The target is a response regulator receiver protein from Acidocella.

Target sequence: MAESRPLVLVHSDEEPVGQALRFALALEGVEVGLCASGSALLARRDLSLAVCLVLRHAPPQLDGCALAALVRQAGVAARVLLLAPSLSPQMQAQARAAGVWLVLETPVQGDVLVETIVACVPGRRDYVESLKEQTG

Starting nanobody binder, numbered sequentially along the chain: EVQLVESGGGLVQAGGSLRLFCAASGFTIGPYPFAWLRQAPGKRREWVALIIPEDLTFYADSVKDRFTISRDNAKNTVSLQMNSLKPEDTAIYFCARDSGDNRVLWGQGTQVTVSS

Structure prediction before any mutation:
Amino acid sequence: MAESRPLVLVHSDEEPVGQALRFALALEGVEVGLCASGSALLARRDLSLAVCLVLRHAPPQLDGCALAALVRQAGVAARVLLLAPSLSPQMQAQARAAGVWLVLETPVQGDVLVETIVACVPGRRDYVESLKEQTG
Amino acid sequence: EVQLVESGGGLVQAGGSLRLFCAASGFTIGPYPFAWLRQAPGKRREWVALIIPEDLTFYADSVKDRFTISRDNAKNTVSLQMNSLKPEDTAIYFCARDSGDNRVLWGQGTQVTVSS
């Protein structure tokens, strides 16, 4: 329905926090696809249309840097935002080498996460026009 | 017809309180997330508070501990209690419902003006 809306894909399960993020971004005119796993994200048919990918990094169980590298190998131009439990210089160097645009330390404040994601989006004025259309 | 109508706005002195109401018609509010947003003159619309089913709430840092979003399923309303108001809270306040599928239902807004 919101045609021309920028697409963001988020590696998150269907927990309440993921739902709140999707709604907050929808209010900013951003379409969000929630992906329960890295393989689900890589399998999305609209992956190449995304302007931003939000990935989780929690080694050893969840290697977000490896996922970012796979995204780059697939030729996807989206900015990659990595959510990680700590920000060591070594981890940040790994992320940079994998093509990650920015690393945020978890837990991330909701305002900061939304603002950071919106910063990846070049055209965000459409939601004002949507307000006019919704009042039919 | 499905719609949201905001009310409760007005002029209030800095440090004062105000309660906004969002009345839903044409549907029941229970299954839906709701938000309050605000837009000050010349600024982008920003979200202020969200409530999702089972009453889990989230707030923007600028209003945390001063504003409270809540819902009353029996009255089919969502409300925003605003305490310790500041002039920078002056804005048109909008109620919004998450319609699923990344679509949003908006109300028309209610003006809140906080004088110093």

All structures and binding effects here are computed estimates that only experiments could confirm.

## Variant 1: L50M and I52L

If the starting binder acquires L50M and I52L in CDR2, which way is binding predicted to move?

Result: Upward, most likely. M50 keeps leucine's contacts with the target's helical residues F23 and A24 and adds A20. L52 rests against the target's P16, as isoleucine did, and also reaches A20. The reshaped side chains may cover this nonpolar surface more fully, though their contributions cannot be separated. This variant becomes the running best.

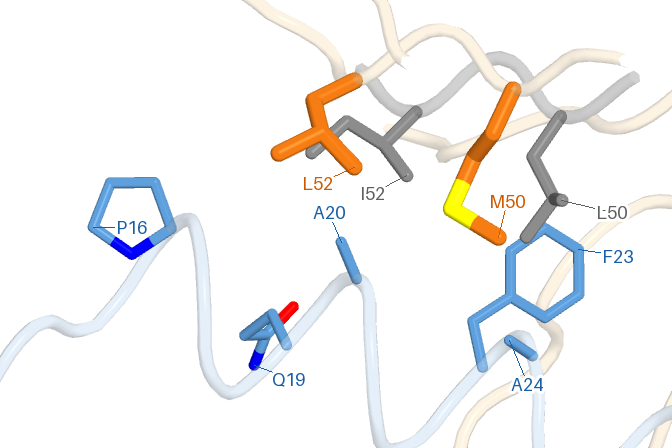
L50M and I52L beside target P16, Q19, A20, F23 and A24, with old side chains gray, new ones orange and target residues blue. The close-ups each come from a single predicted structure, whose polar contacts are dashed; the discussion ignores those that don't recur across predictions.

## Variant 2: L56I and D98E

Does the variant with L56I in CDR2 and D98E in CDR3 lose predicted affinity?

Result: No, it gains predicted affinity. I56 settles against the target's P16, which leucine only grazed. E98 keeps aspartate's contact with target F23 and makes a salt bridge to R22, one present in the starting model but missing from variant 1. Either change could outweigh the accompanying loss of contact between binder W47 and target D111. Both mutations join the running best.

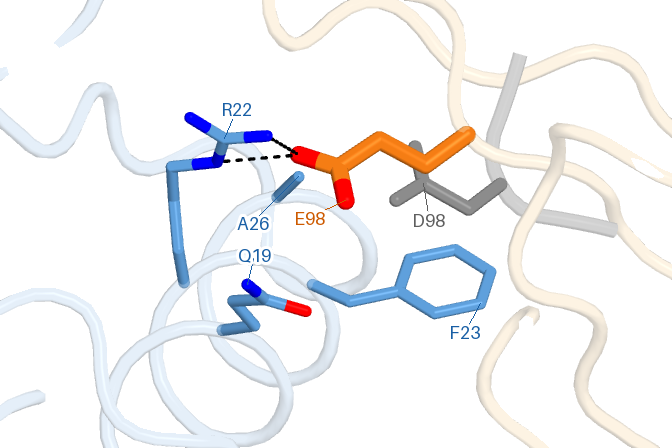
D98E with target Q19, R22, F23 and A26.

## Variant 3: L52T and D101P

Do L52T in CDR2 and D101P in CDR3 disrupt the modelled association?

Result: Yes, predicted association suffers. The smaller, more polar T52 gives up leucine's hold on the target's P16 and only brushes A20. Position 101 trades a faint contact with target R5 for one with R22. New contacts elsewhere, including binder A96 and V104 against target F23, apparently fail to compensate. Neither mutation is kept.

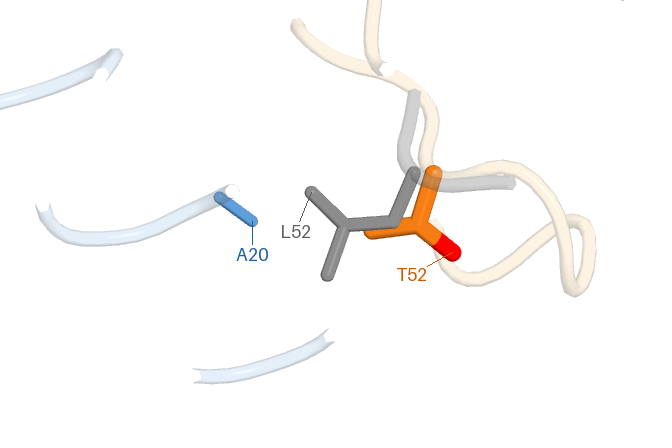
L52T near target A20, with the old binder laid onto the new pose.

## Variant 4: F34I and L52T

Is predicted binding enhanced by F34I in CDR1 together with L52T?

Result: No, it is greatly diminished. In the running best, F34 just grazes the target's F23 while L52 lies against P16. The variant has no reliably modelled position on the target, so there are no new contacts to interpret. It is set aside.

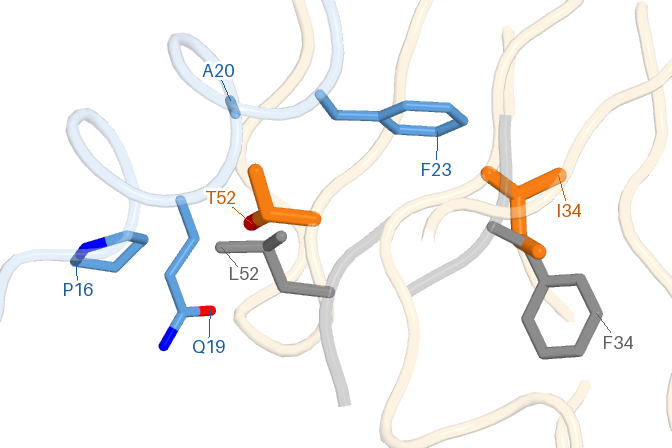
L52T and F34I with target P16, Q19, A20 and F23.

## Variant 5: P33M and L52W

Do P33M in CDR1 and L52W strengthen or weaken the modelled complex?

Result: They weaken it sharply in the prediction. The compact P33 sat against the target's F23, and L52 against P16. With both enlarged, no dependable binding arrangement emerges. Crowding or the loss of proline's rigidity could be responsible, and the pair is dropped.

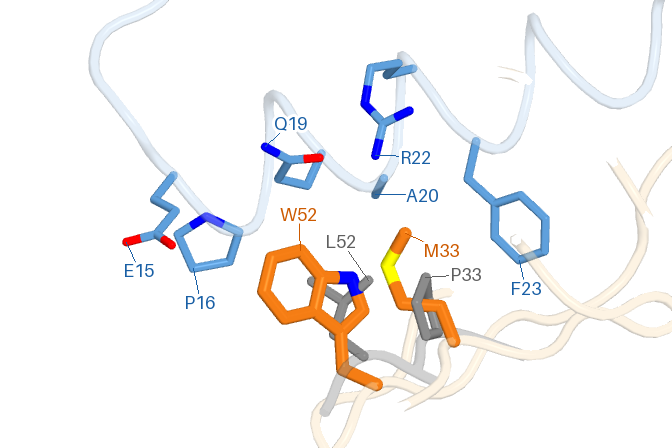
L52W and P33M with target E15, P16, Q19, A20, R22 and F23.

## Variant 6: A35V and F58L

If the running best acquires A35V in CDR1 and F58L in CDR2, where does predicted binding go?

Result: Steeply downward, most likely. A35 fitted against the target's F23, and the F58 ring spanned P16, V17 and A20. The variant cannot be placed with confidence. Valine may be too bulky, or leucine too small to replace the ring. Neither is retained.

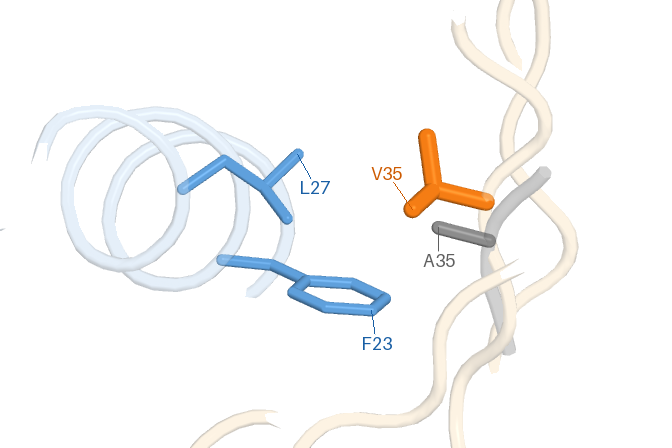
A35V with target F23 and L27.

## Variant 7: G100Q

Does the G100Q variant, altered in CDR3, lose predicted affinity?

Result: No, predicted affinity rises. Neither glycine nor glutamine touches the target consistently, so direct contacts do not explain the gain. Replacing a flexible glycine may steady the loop. G100Q enters the running best.

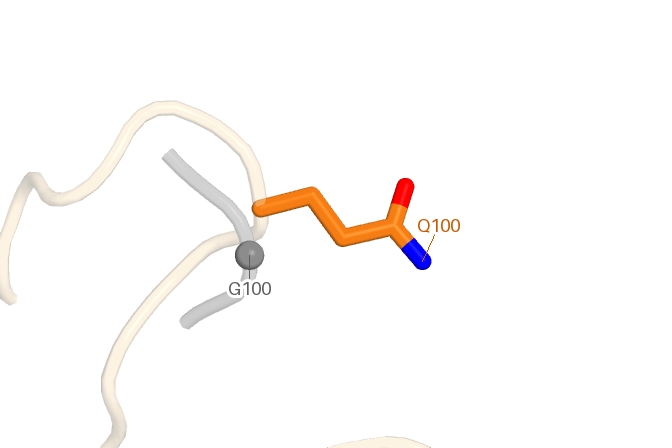
G100Q, with no target residue close enough to be drawn.

## Variant 8: L52T and D101P with Q100

With Q100 in place, do L52T and D101P disrupt the modelled association?

Result: Yes, severely, according to the prediction. L52 now lies against the target's P16 and Q19, whereas T52 only skims A20. D101's backbone hydrogen bond to target R5 gives way to a proline contact with R22. The binder shifts, bringing its N102 against target E31 and V32 and its V104 against F23, with no apparent rescue. The running best stands.

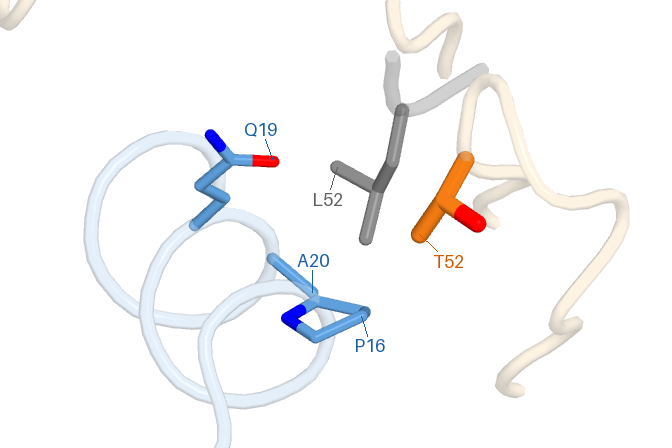
L52T with target P16, Q19 and A20.

## Variant 9: L52T

Is predicted binding enhanced by L52T alone?

Result: No, it falls a long way. Leucine's contacts with the target's P16 and Q19 are replaced by no trustworthy arrangement at all. This isolates L52T as harmful in the models. Threonine is probably too short and polar for a spot where both leucine and isoleucine reach P16. L52 stays.

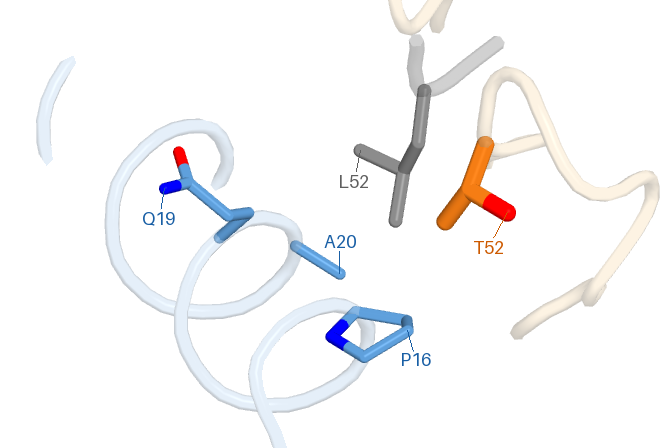
The single mutation L52T with target P16, Q19 and A20.

## Variant 10: F34I and L52T with Q100

Do F34I and L52T strengthen or weaken the modelled complex containing Q100?

Result: They are predicted to weaken it greatly. F34 lightly touched the target's F23 and L52 met P16 and Q19, but the variant's placement is again uncertain. Since L52T alone does this, little can be learned about F34I. Both are discarded.

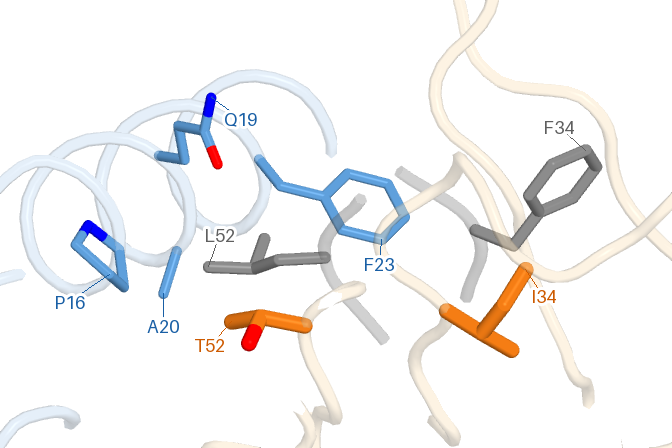
L52T and F34I beside target P16, Q19, A20 and F23.

## Variant 11: L52T and D55G

If the running best takes on L52T and D55G in CDR2, which way does predicted binding move?

Result: Far downward, most likely. Unlike L52, D55 had no lasting contact with the target. The variant yields no credible docked structure, so any flexibility glycine adds does not appear to offset L52T. The running best is unchanged.

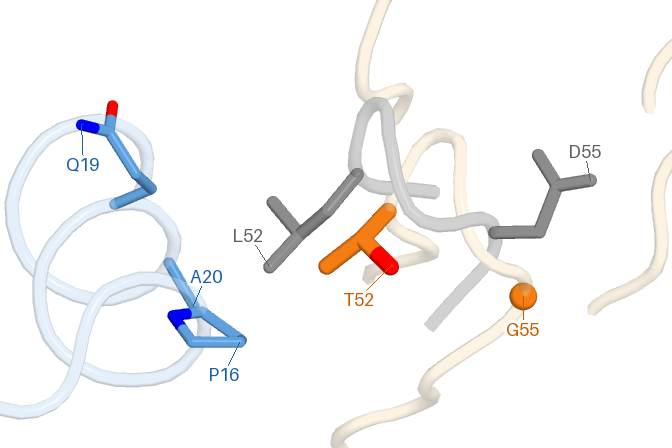
L52T and D55G with target P16, Q19 and A20.

## Variant 12: E54G and N102L

Does the variant with E54G in CDR2 and N102L in CDR3 lose predicted affinity?

Result: Yes, a great deal is lost in the prediction. G54 gives up only a faint contact with the target's Q19. N102, however, lay against target R22 and made hydrogen bonds from its backbone to R5 and to the backbone of V32. Leucine, lacking a polar side chain, merely grazes R22 and E31. Binder D101 also loses its bond to R5. Position 102 is the likelier cause, though it is not isolated here. Neither mutation is kept.

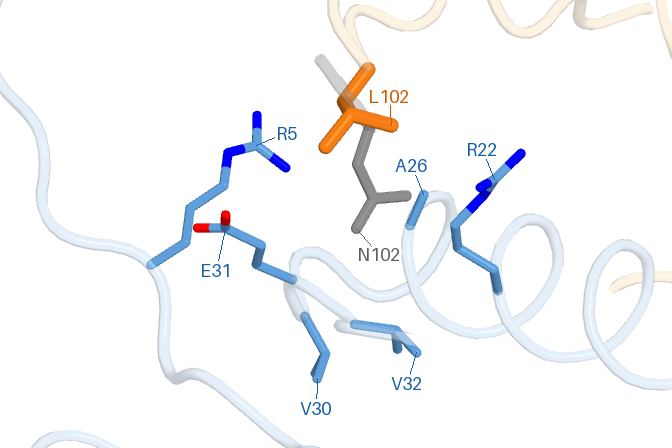
N102L with target R5, R22, A26, V30, E31 and V32.

## Variant 13: M50L and E98D

Do the reversions M50L and E98D disrupt the modelled association?

Result: Yes, the predicted disruption is large. L50 still meets the target's A20 and F23 but loses A24. D98 keeps both the R22 salt bridge and the F23 contact, so the bridge alone cannot explain a preference for glutamate. Nearby, binder D101 loses its bond to target R5, and N102 loses its bond to V32 while switching from packing to hydrogen bonding with R22. The shorter acid may reposition CDR3. M50 and E98 stay.

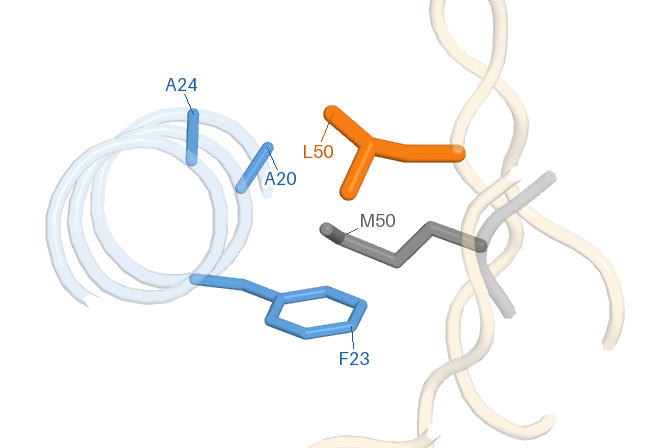
M50L with target A20, F23 and A24.

## Variant 14: D101P

Is predicted binding enhanced by D101P alone?

Result: No, it is diminished. Proline lies against the target's R22, but D101's backbone hydrogen bond to R5 disappears. Proline restricts the backbone and has no amide hydrogen, which may suit this loop poorly. Binder D61 also nears target D111, gaining a backbone hydrogen bond but bringing like charges together. D101 is retained.

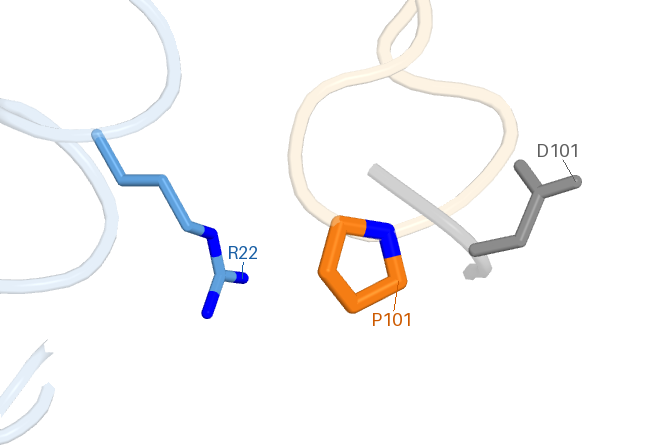
D101P near target R22, with the old binder laid onto the new pose.

## Variant 15: F34L and V104S

Do F34L in CDR1 and V104S in CDR3 strengthen or weaken the modelled complex?

Result: They weaken it substantially in the prediction. L34 grazes the target's F23 much as phenylalanine did. V104 fitted against target A26 and L27, whereas the small, polar serine only skims these and F23. Binder N102 also loses its bond to target V32. Lost nonpolar packing is a plausible cause, although F34L may contribute. The pair is dropped.

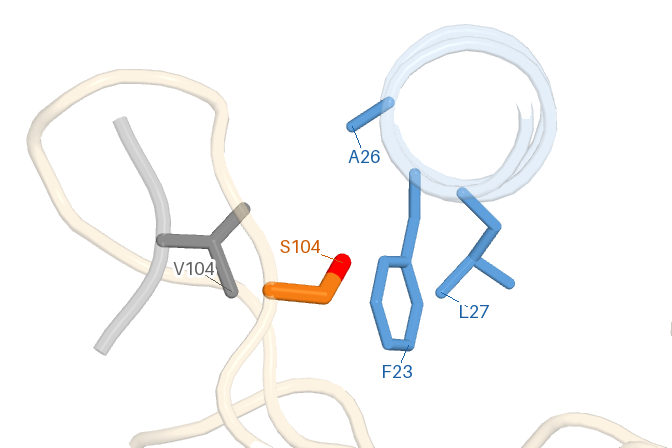
V104S with target F23, A26 and L27.

## Variant 16: N102S and R103E

If the running best acquires N102S and R103E in CDR3, where does predicted binding go?

Result: Downward, most likely. S102 preserves the backbone bond to the target's R5 but loses asparagine's contacts with R22 and V32. E103 removes a positive charge near R5, yet hardly touches that residue and forfeits arginine's hydrogen bond to the backbone of target E3. The lost contacts seem to outweigh any relief of repulsion. Neither mutation is adopted.

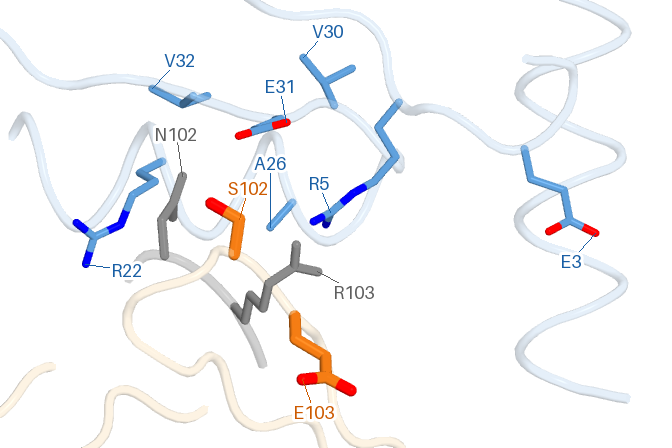
N102S and R103E with target E3, R5, R22, A26, V30, E31 and V32.

## Variant 17: I29S

Does the I29S variant, altered in CDR1, lose predicted affinity?

Result: Yes, predicted affinity is lost. Neither side chain makes steady contact with the target, yet binder D101 loses its bond to target R5, and N102 loses R22 and V32. The effect appears indirect, perhaps because isoleucine supports the binder's loop structure. I29 stays.

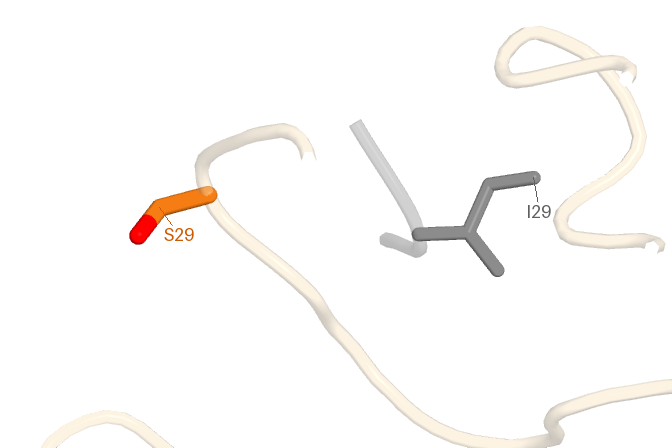
I29S, with the old binder laid onto the new pose and no target residue near enough to draw.

## Variant 18: N102F

Does N102F disrupt the modelled association?

Result: Yes, the predicted association is badly disrupted. Phenylalanine rests on the target's E31 but loses asparagine's contacts with R5, R22 and V32, and binder D101 lets go of R5. With leucine and serine also missing the V32 bond, this site seems to need asparagine's particular reach and polar amide. N102 is retained.

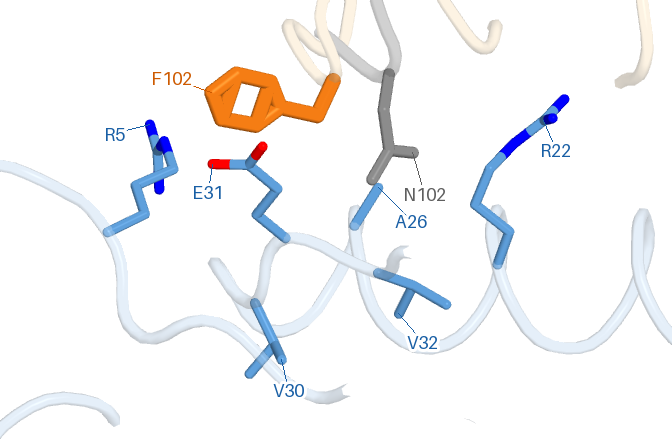
N102F with target R5, R22, A26, V30, E31 and V32.

## The overall design

The best design is variant 7, carrying L50M, I52L, L56I, D98E and G100Q. It is predicted to bind far better than the starting nanobody, and its modelled interface is moderately confident.

Final sequence: EVQLVESGGGLVQAGGSLRLFCAASGFTIGPYPFAWLRQAPGKRREWVAMILPEDITFYADSVKDRFTISRDNAKNTVSLQMNSLKPEDTAIYFCARESQDNRVLWGQGTQVTVSS

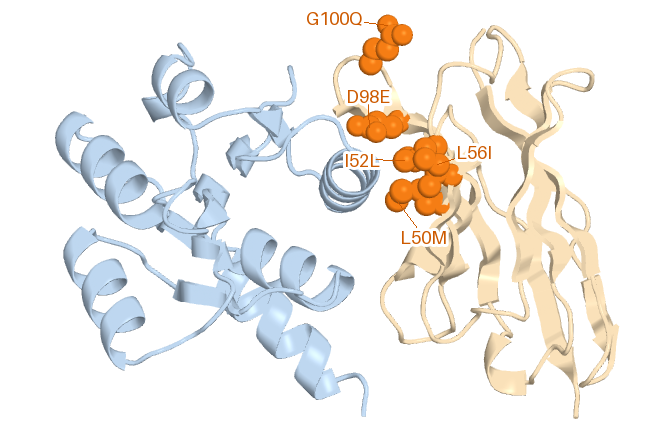
The whole final complex, with the target pale blue, the binder pale orange and side chains that differ from the start as orange spheres.

## What the target wants

The predictions favor close nonpolar coverage of the target's helical surface from P16 to L27. Binder L52, I56 and F58 cover P16, while M50 spans A20, F23 and A24. The compact P33 and A35 meet F23, V104 covers A26 and L27, and framework L37 and W106 also meet L27.

Around this patch, the predictions favor polar partners: binder E98 for target R22, N102 for R5 and the V32 backbone, and D101 for its backbone bond to R5. Binder R103 bonds to the backbone of target E3, and framework R44 pairs with E115. Away from direct contact, glutamine is favored over glycine at binder position 100, and isoleucine over serine at 29.

The clearest mutations to avoid, each tested alone, are L52T, N102F, D101P and I29S. Enlarging binder positions 33 or 35, shrinking 58 and making 104 polar also look unfavorable in the models, but that evidence comes only from paired mutations.